Engineer: The target is an ABM domain-containing protein from Mariluticola halotolerans: MMSNLRAAVATLFFALPSTGFAQDGTILVIASHPVIDYEQWRTVYDGFADEQRAGGVLEEEVLRDIENPNMVYVLHRFTDVAAANAYFASPVLQAGMKDAGVAGPPTIAIVRSAD

The starting design is a 67-residue minibinder: MEKMSKEELEEKLSELLKEIEELAKSGSPGAKEALEEVQEEYLKYFEALRERFGAKAAIAFAYSYFQ

The two are predicted to dock like this:
């Protein structure tokens, strides 16, 4: 019994370093775009909270430009670009966002920590 | 798919999303099976947009009501 426990612990520890740590490799998707009406857009956006959690969004934040409060910056963190693409591919998300009142084309940055 | 421009791919994706929306509102038994088929087609075109024009282009489509 004791020998089997030691082998299991060694296996788990070895697996963690070989897969890398996801926090170090995470990416941030930054989308900026105008909205017609922030409160309307935010209400629709907030309706996707469960989809974001289920779809692999690790962190999210909504920011508003100081000089143009109808210009929003939406931050989404994912494990990697593949996870981001899978989330944004969702047709349910796309159909729901169409009604949110986005007023112009987005600018997209996909970045990771410089540190 | 390989011959489509970025704009043609985005237009097709928009058409499929409209079809998905219409089918999702239908209560008929055939609508559920049709919805699954159209969603599968949509995902193929979304992947084509990503593969040919990059992750930023695909995500920009996802955020945009413009093609």
């Amino acid at each position: 019994m004791m020998s089997n426990l030691r082998a299991a612990v060694a296996t788990l520890f070895f697996a963690l370093p070989s897969t890398g740590f996801a926090q170090d490799g995470t990416i941030l998707v930054i989308a900026s775009h105008p909205v017609i009406d922030y409160e309307q857009w935010r209400t629709v956006y907030d309706g996707f909270a469960d989809e974001q959690r289920a779809g692999g969004v690790l962190e999210e934040e909504v920011l508003r430009d100081i000089e143009n409060p109808n210009m929003v910056y939406v931050l989404h963190r994912f494990t990697d670009v593949a996870a981001a693409n899978a989330y944004f591919a969702s047709p349910v998300l796309q159909a729901g966002m169409k009604d949110a009142g986005v007023a112009g084309p987005p600018t997209i940055a996909i970045v990771r920590s410089a540190d | 798919m390989e011959k489509m421009s970025k704009e043609e791919l985005e237009e097709k994706l928009s058409e499929l999303l409209k079809e998905i929306e219409e089918l999702a509102k239908s209560g008929s038994p055939g609508a559920k099976e049709a919805l699954e088929e159209v969603q599968e087609e949509y995902l193929k075109y979304f992947e084509a947009l990503r593969e040919r024009f990059g992750a930023k282009a695909a995500i920009a489509f996802a955020y945009s009501y413009f093609q």

How does it sit?

Analyst: Binder helix 3 lays I59 and Y63 against the target's strands and its helical F88. From helix 2, Y42 and F46 cover target A89, while L17 and I20 of helix 1 meet target P91. All structures and outcomes here are predictions, with no measured affinities behind them.

Engineer: In the first round, does Y42N leave binding intact?

Analyst: No, it is predicted to impair binding. Y42 rests on target A89 and P91 and hydrogen-bonds to the A89 backbone. Asparagine, probably too short, loses that bond and only grazes both residues.

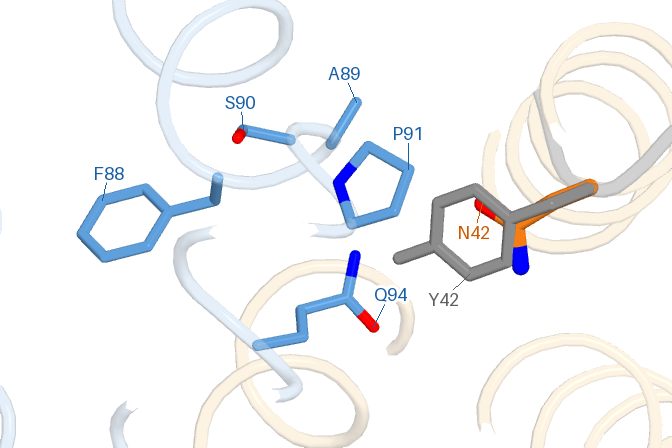
Y42N near target A89 and P91, with the old side chain gray, the new one orange and target residues blue. Dashes in these pictures mark polar contacts in a single prediction; only those that persist from model to model count as bonds in the text.

Engineer: True or false: A55S binds less tightly than the incumbent, still our starting design.

Analyst: False; predicted binding is roughly equal. The new hydroxyl on helix 3 hydrogen-bonds to target N85, which alanine hardly reaches. Binder Y42 loses its hold on target A89, so gains and losses may cancel. The change is not kept.

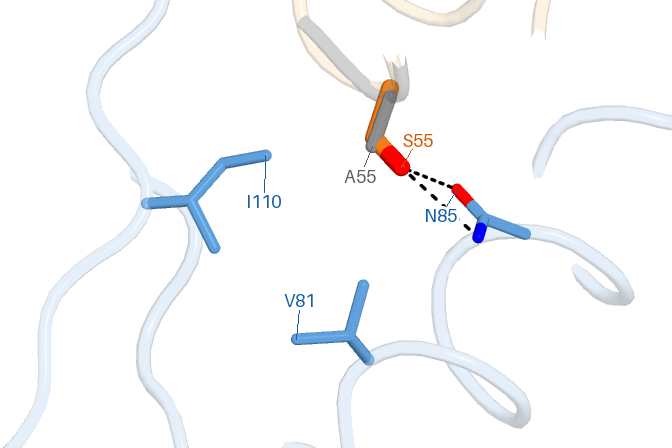
A55S beside target V81, N85 and I110.

Engineer: What's the effect of F46M/I59V?

Analyst: Negative, as modelled. Methionine keeps target A89 but loses F88, and the shorter valine no longer reaches target V29. Either could loosen the hydrophobic packing.

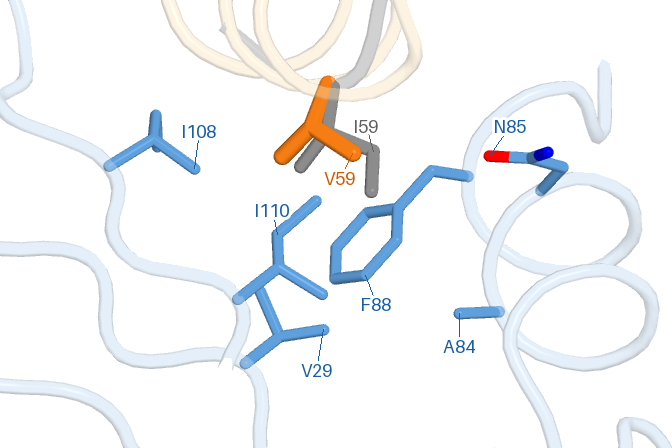
I59V among target V29, F88 and I108.

Engineer: Evaluate A60T/F66M: better binder, worse, or equivalent?

Analyst: Better, by prediction, and it becomes the incumbent. Position 60 only brushes target P106 and I108 either way. Near the end of helix 3, F66 scarcely meets the target, whereas M66 settles against its L93, Q94 and M97. A flexible hydrophobic chain may suit that patch, though this round cannot separate the changes.

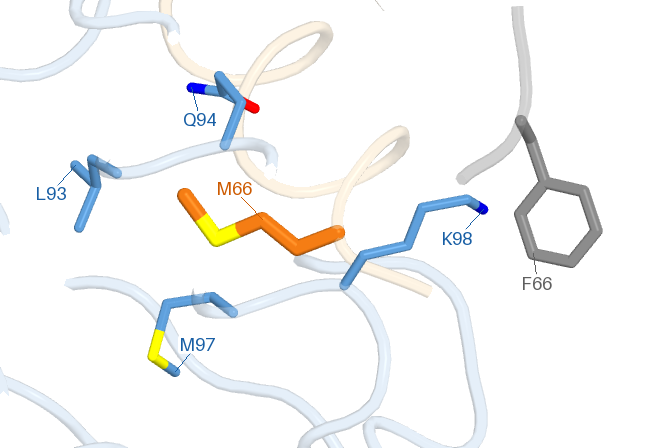
F66M near target L93, Q94 and M97, with the old binder laid onto the new pose.

Engineer: Does Q39K/R50V leave binding intact?

Analyst: Yes, and predicted binding improves, so both helix 2 changes carry forward. Position 39 skims target P91 before and after, and valine lies against target N85 as arginine does. The contacts don't explain the gain.

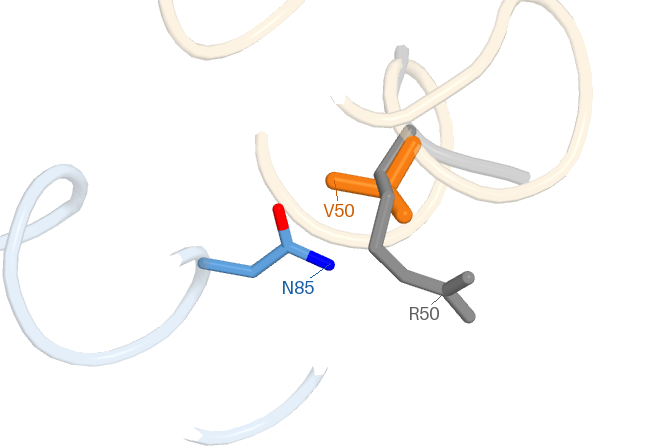
R50V beside target N85.

Engineer: True or false: Q67E binds less tightly than the incumbent.

Analyst: False; it is expected to bind more tightly and takes over. The binder's last residue keeps target V102 and adds G104 in the same loop, while binder Y65 gains a backbone hydrogen bond to target K98. The tail seems better seated, although the new charge forms no salt bridge.

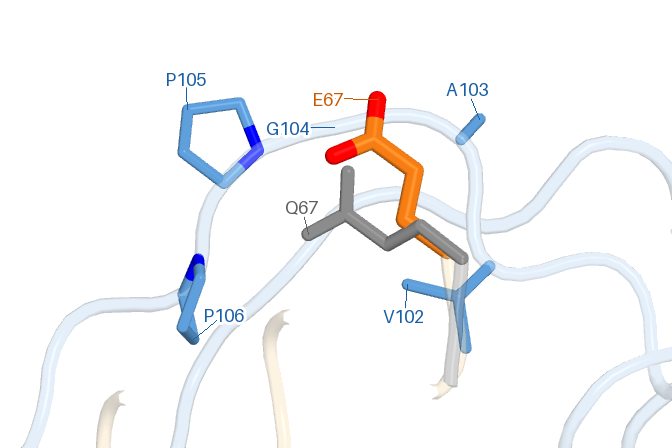
Q67E along the target loop from V102 to P106.

Engineer: What does Y42F/E67Q do?

Analyst: Negative, and strongly so in the prediction. Phenylalanine still covers target A89 and P91 but lacks the hydroxyl for the backbone bond. Q67 undoes the previous gain, giving up target G104, and binder Y65 loses its bond to target K98. Both changes plausibly contribute.

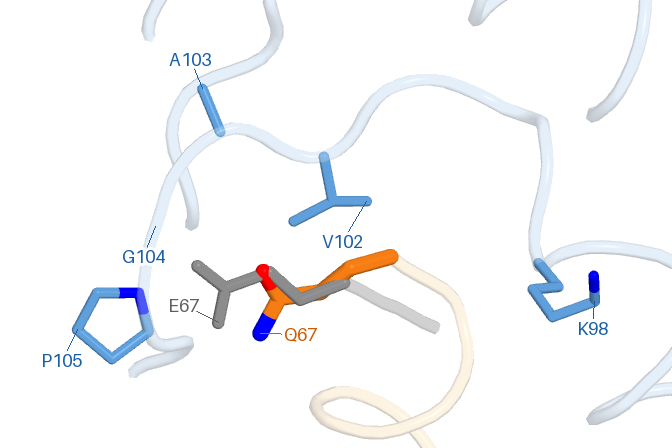
E67Q near target K98, V102 and G104.

Engineer: Is F46Y/I59L better, worse, or equivalent?

Analyst: Far worse, as computed. Tyrosine loses target F88, and leucine trades target A84 for I110. An added hydroxyl or shifted branch may fit this nonpolar surface poorly, but the blame can't be divided.

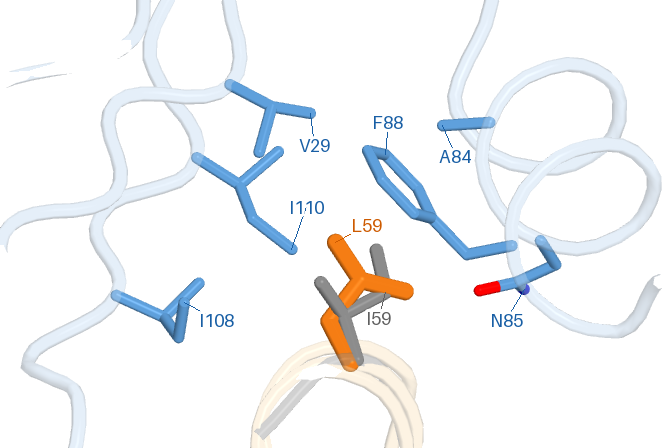
I59L among target A84, F88 and I110.

Engineer: Does binding survive S64T/M66I?

Analyst: It is predicted to suffer badly. Position 64 stays at the fringe of target P106. I66 leaves target L93 for Q94, K98 and V102, and binder Y65 loses its backbone bond. Both new residues are beta-branched, which may strain the helix end.

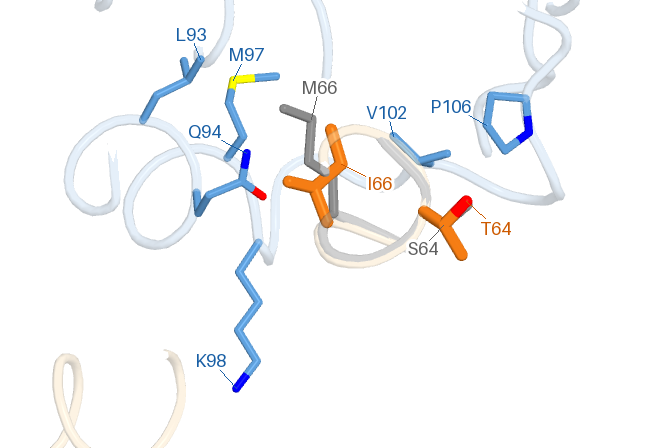
M66I and S64T near target L93, V102 and P106.

Engineer: True or false: Y63E/M66F binds less tightly than the incumbent.

Analyst: True, the model has it weaker. Glutamate gives up tyrosine's contacts with target A31 and H33 and puts a charge beside target F88 and I108. F66 spreads onto target Q94 and V102. A new salt bridge from binder E21 to target K98 apparently fails to compensate.

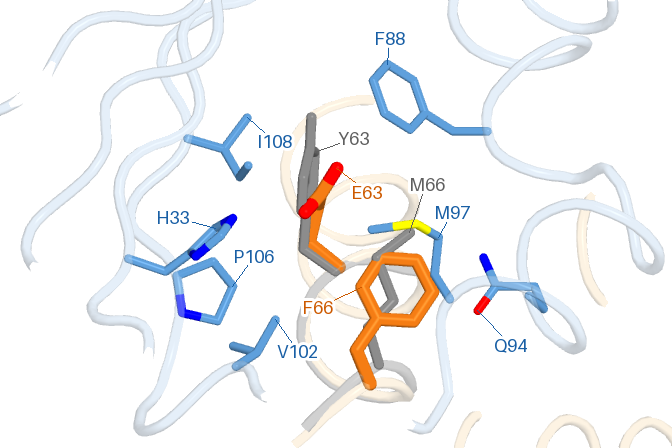
Y63E and M66F near target H33, F88, M97 and I108.

Engineer: And F46W?

Analyst: Neutral, by prediction, so F46 stays. Tryptophan retains target F88 and A89 and hydrogen-bonds to N85, while binder A62 slips off target F88. A larger ring seems tolerated without profit.

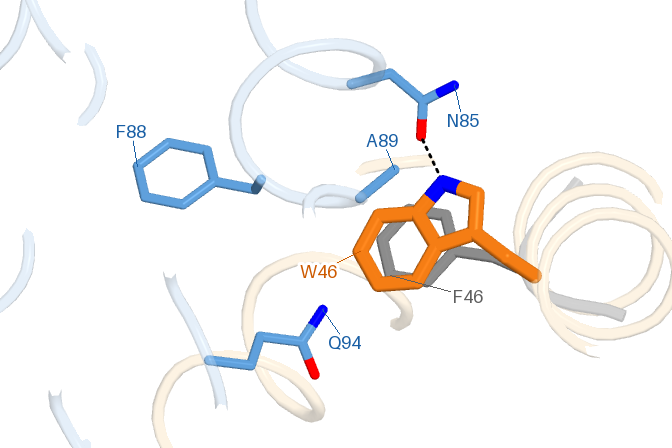
F46W against target N85, F88 and A89.

Engineer: How does T60L/M66N rate: better, worse, or equivalent?

Analyst: Its predicted binding is much worse. Leucine makes fuller contact with target P106 and I108. Asparagine hydrogen-bonds to the target's K98 backbone but abandons L93, perhaps a poor exchange for methionine's nonpolar packing. Either change could be responsible.

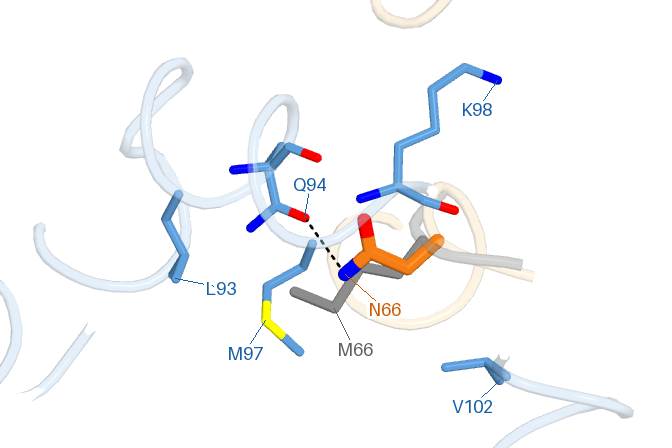
M66N near target L93, M97 and K98.

Engineer: Does M66F alone leave binding intact?

Analyst: No, modelled binding weakens. The ring keeps target L93 and M97 and adds Q94 and V102, but binder E67 loses target V102 and binder Y65 loses its bond to target K98. The ring appears to gain contacts at its neighbours' expense. This isolates a preference for methionine, supporting its part in the A60T/F66M gain.

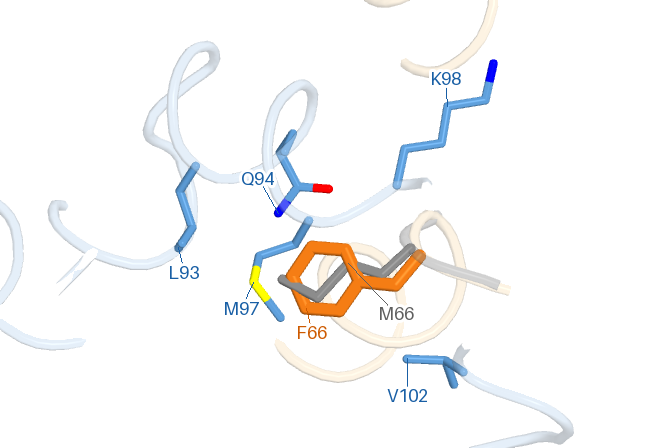
M66F among target L93, M97, K98 and V102.

Engineer: True or false: L17T/F46M binds less tightly than the incumbent.

Analyst: True, and by a wide predicted margin. On helix 1, the smaller, polar threonine lets go of target P91 and hardly reaches Q94. M46 again misses target F88. Packing thins in two places, and either may matter.

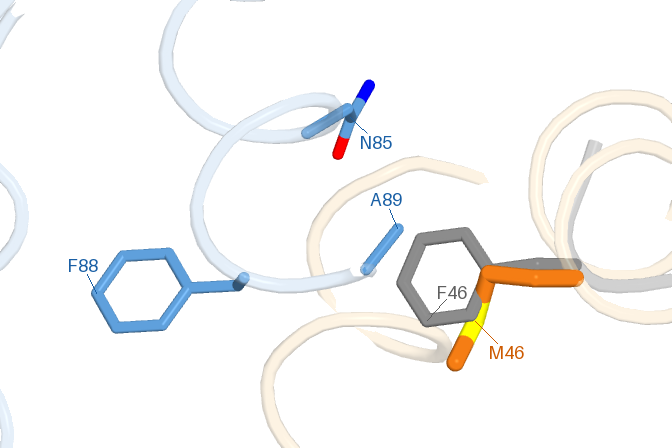
F46M beside target N85, F88 and A89.

Engineer: A verdict on Y42F/V50Y?

Analyst: Negative, the prediction says. F42 keeps target P91 but loses A89, hydrogen bond included. Y50 extends from target N85 to V81, while binder M66 comes off target L93. The missing hydroxyl is a suspect, but so is the added bulk.

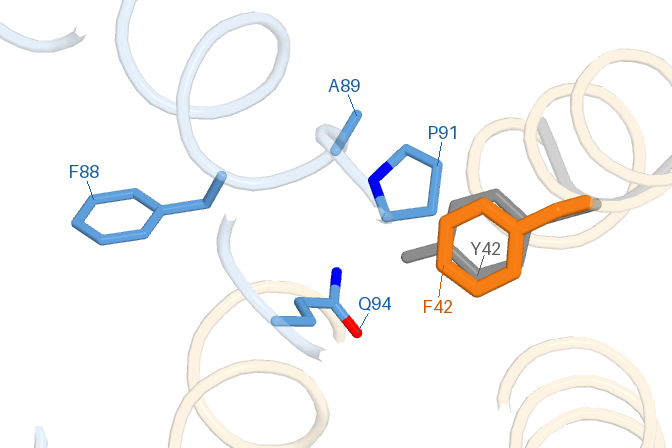
Y42F near target A89 and P91.

Engineer: Evaluate A55Y: better, worse, or equivalent?

Analyst: Worse, as modelled. Tyrosine lies on target V81 and N85, but binder F46, V50 and I59 lose target F88, N85 and A84, respectively. Since serine is tolerated here, the ring probably acts as a wedge.

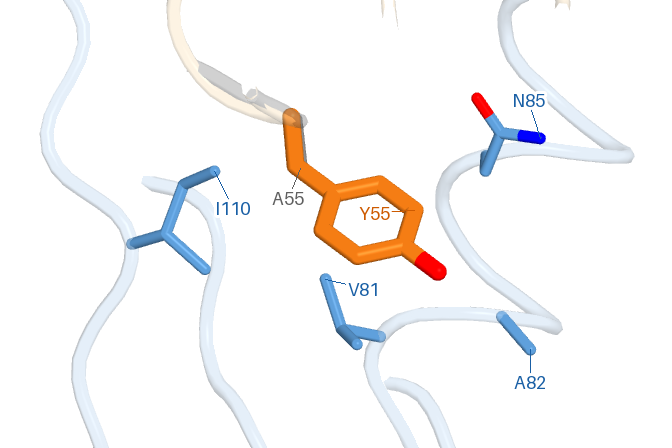
A55Y beside target V81 and N85.

Engineer: Does Y42I leave binding intact?

Analyst: No, binding is expected to drop. Isoleucine holds target P91 but neither touches nor hydrogen-bonds to A89. Binder L43 now meets that alanine, apparently without making up the loss. Hydrophobicity alone seems insufficient at position 42.

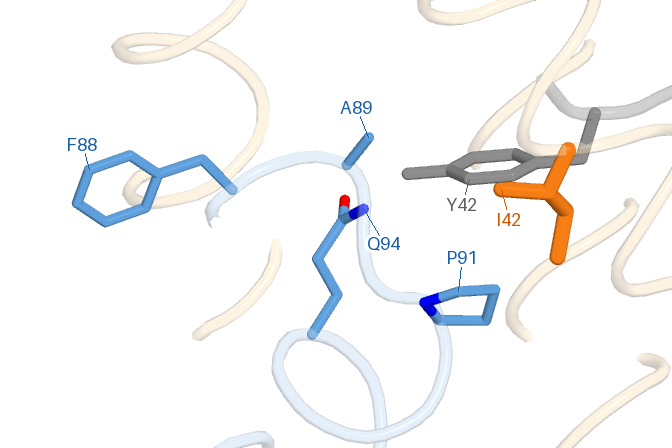
Y42I near target A89 and P91.

Engineer: Which design is best overall?

Analyst: The one carrying Q39K/R50V/A60T/F66M/Q67E, with a confidently modelled interface and far better predicted binding than the start: MEKMSKEELEEKLSELLKEIEELAKSGSPGAKEALEEVKEEYLKYFEALVERFGAKAAITFAYSYME

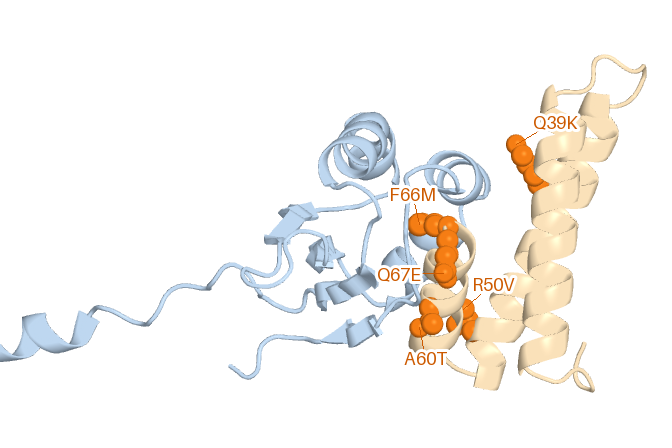
The final complex, with the target pale blue, the binder pale orange and side chains that differ from the start as orange spheres.

Engineer: So what does this target want from a binder?

Analyst: The predictions favor hydrophobic coverage around target F88, supplied by binder I59, Y63 and an aromatic at 46, either phenylalanine or tryptophan. They also favor L17 on target P91, although the evidence for 17, 59 and 63 comes only from paired changes. Position 42 does best with tyrosine, which both covers target A89 and bonds to its backbone. At the tail, they favor methionine at 66 against target L93 and M97, and glutamate at 67 along the target's V102 loop. K39, V50 and T60 come with improvements, but their individual roles are unresolved.

The predictions argue against shortening 42, putting a large ring at 55, or returning to phenylalanine at 66. Extra contacts seem to be of little use when neighbouring residues lose theirs.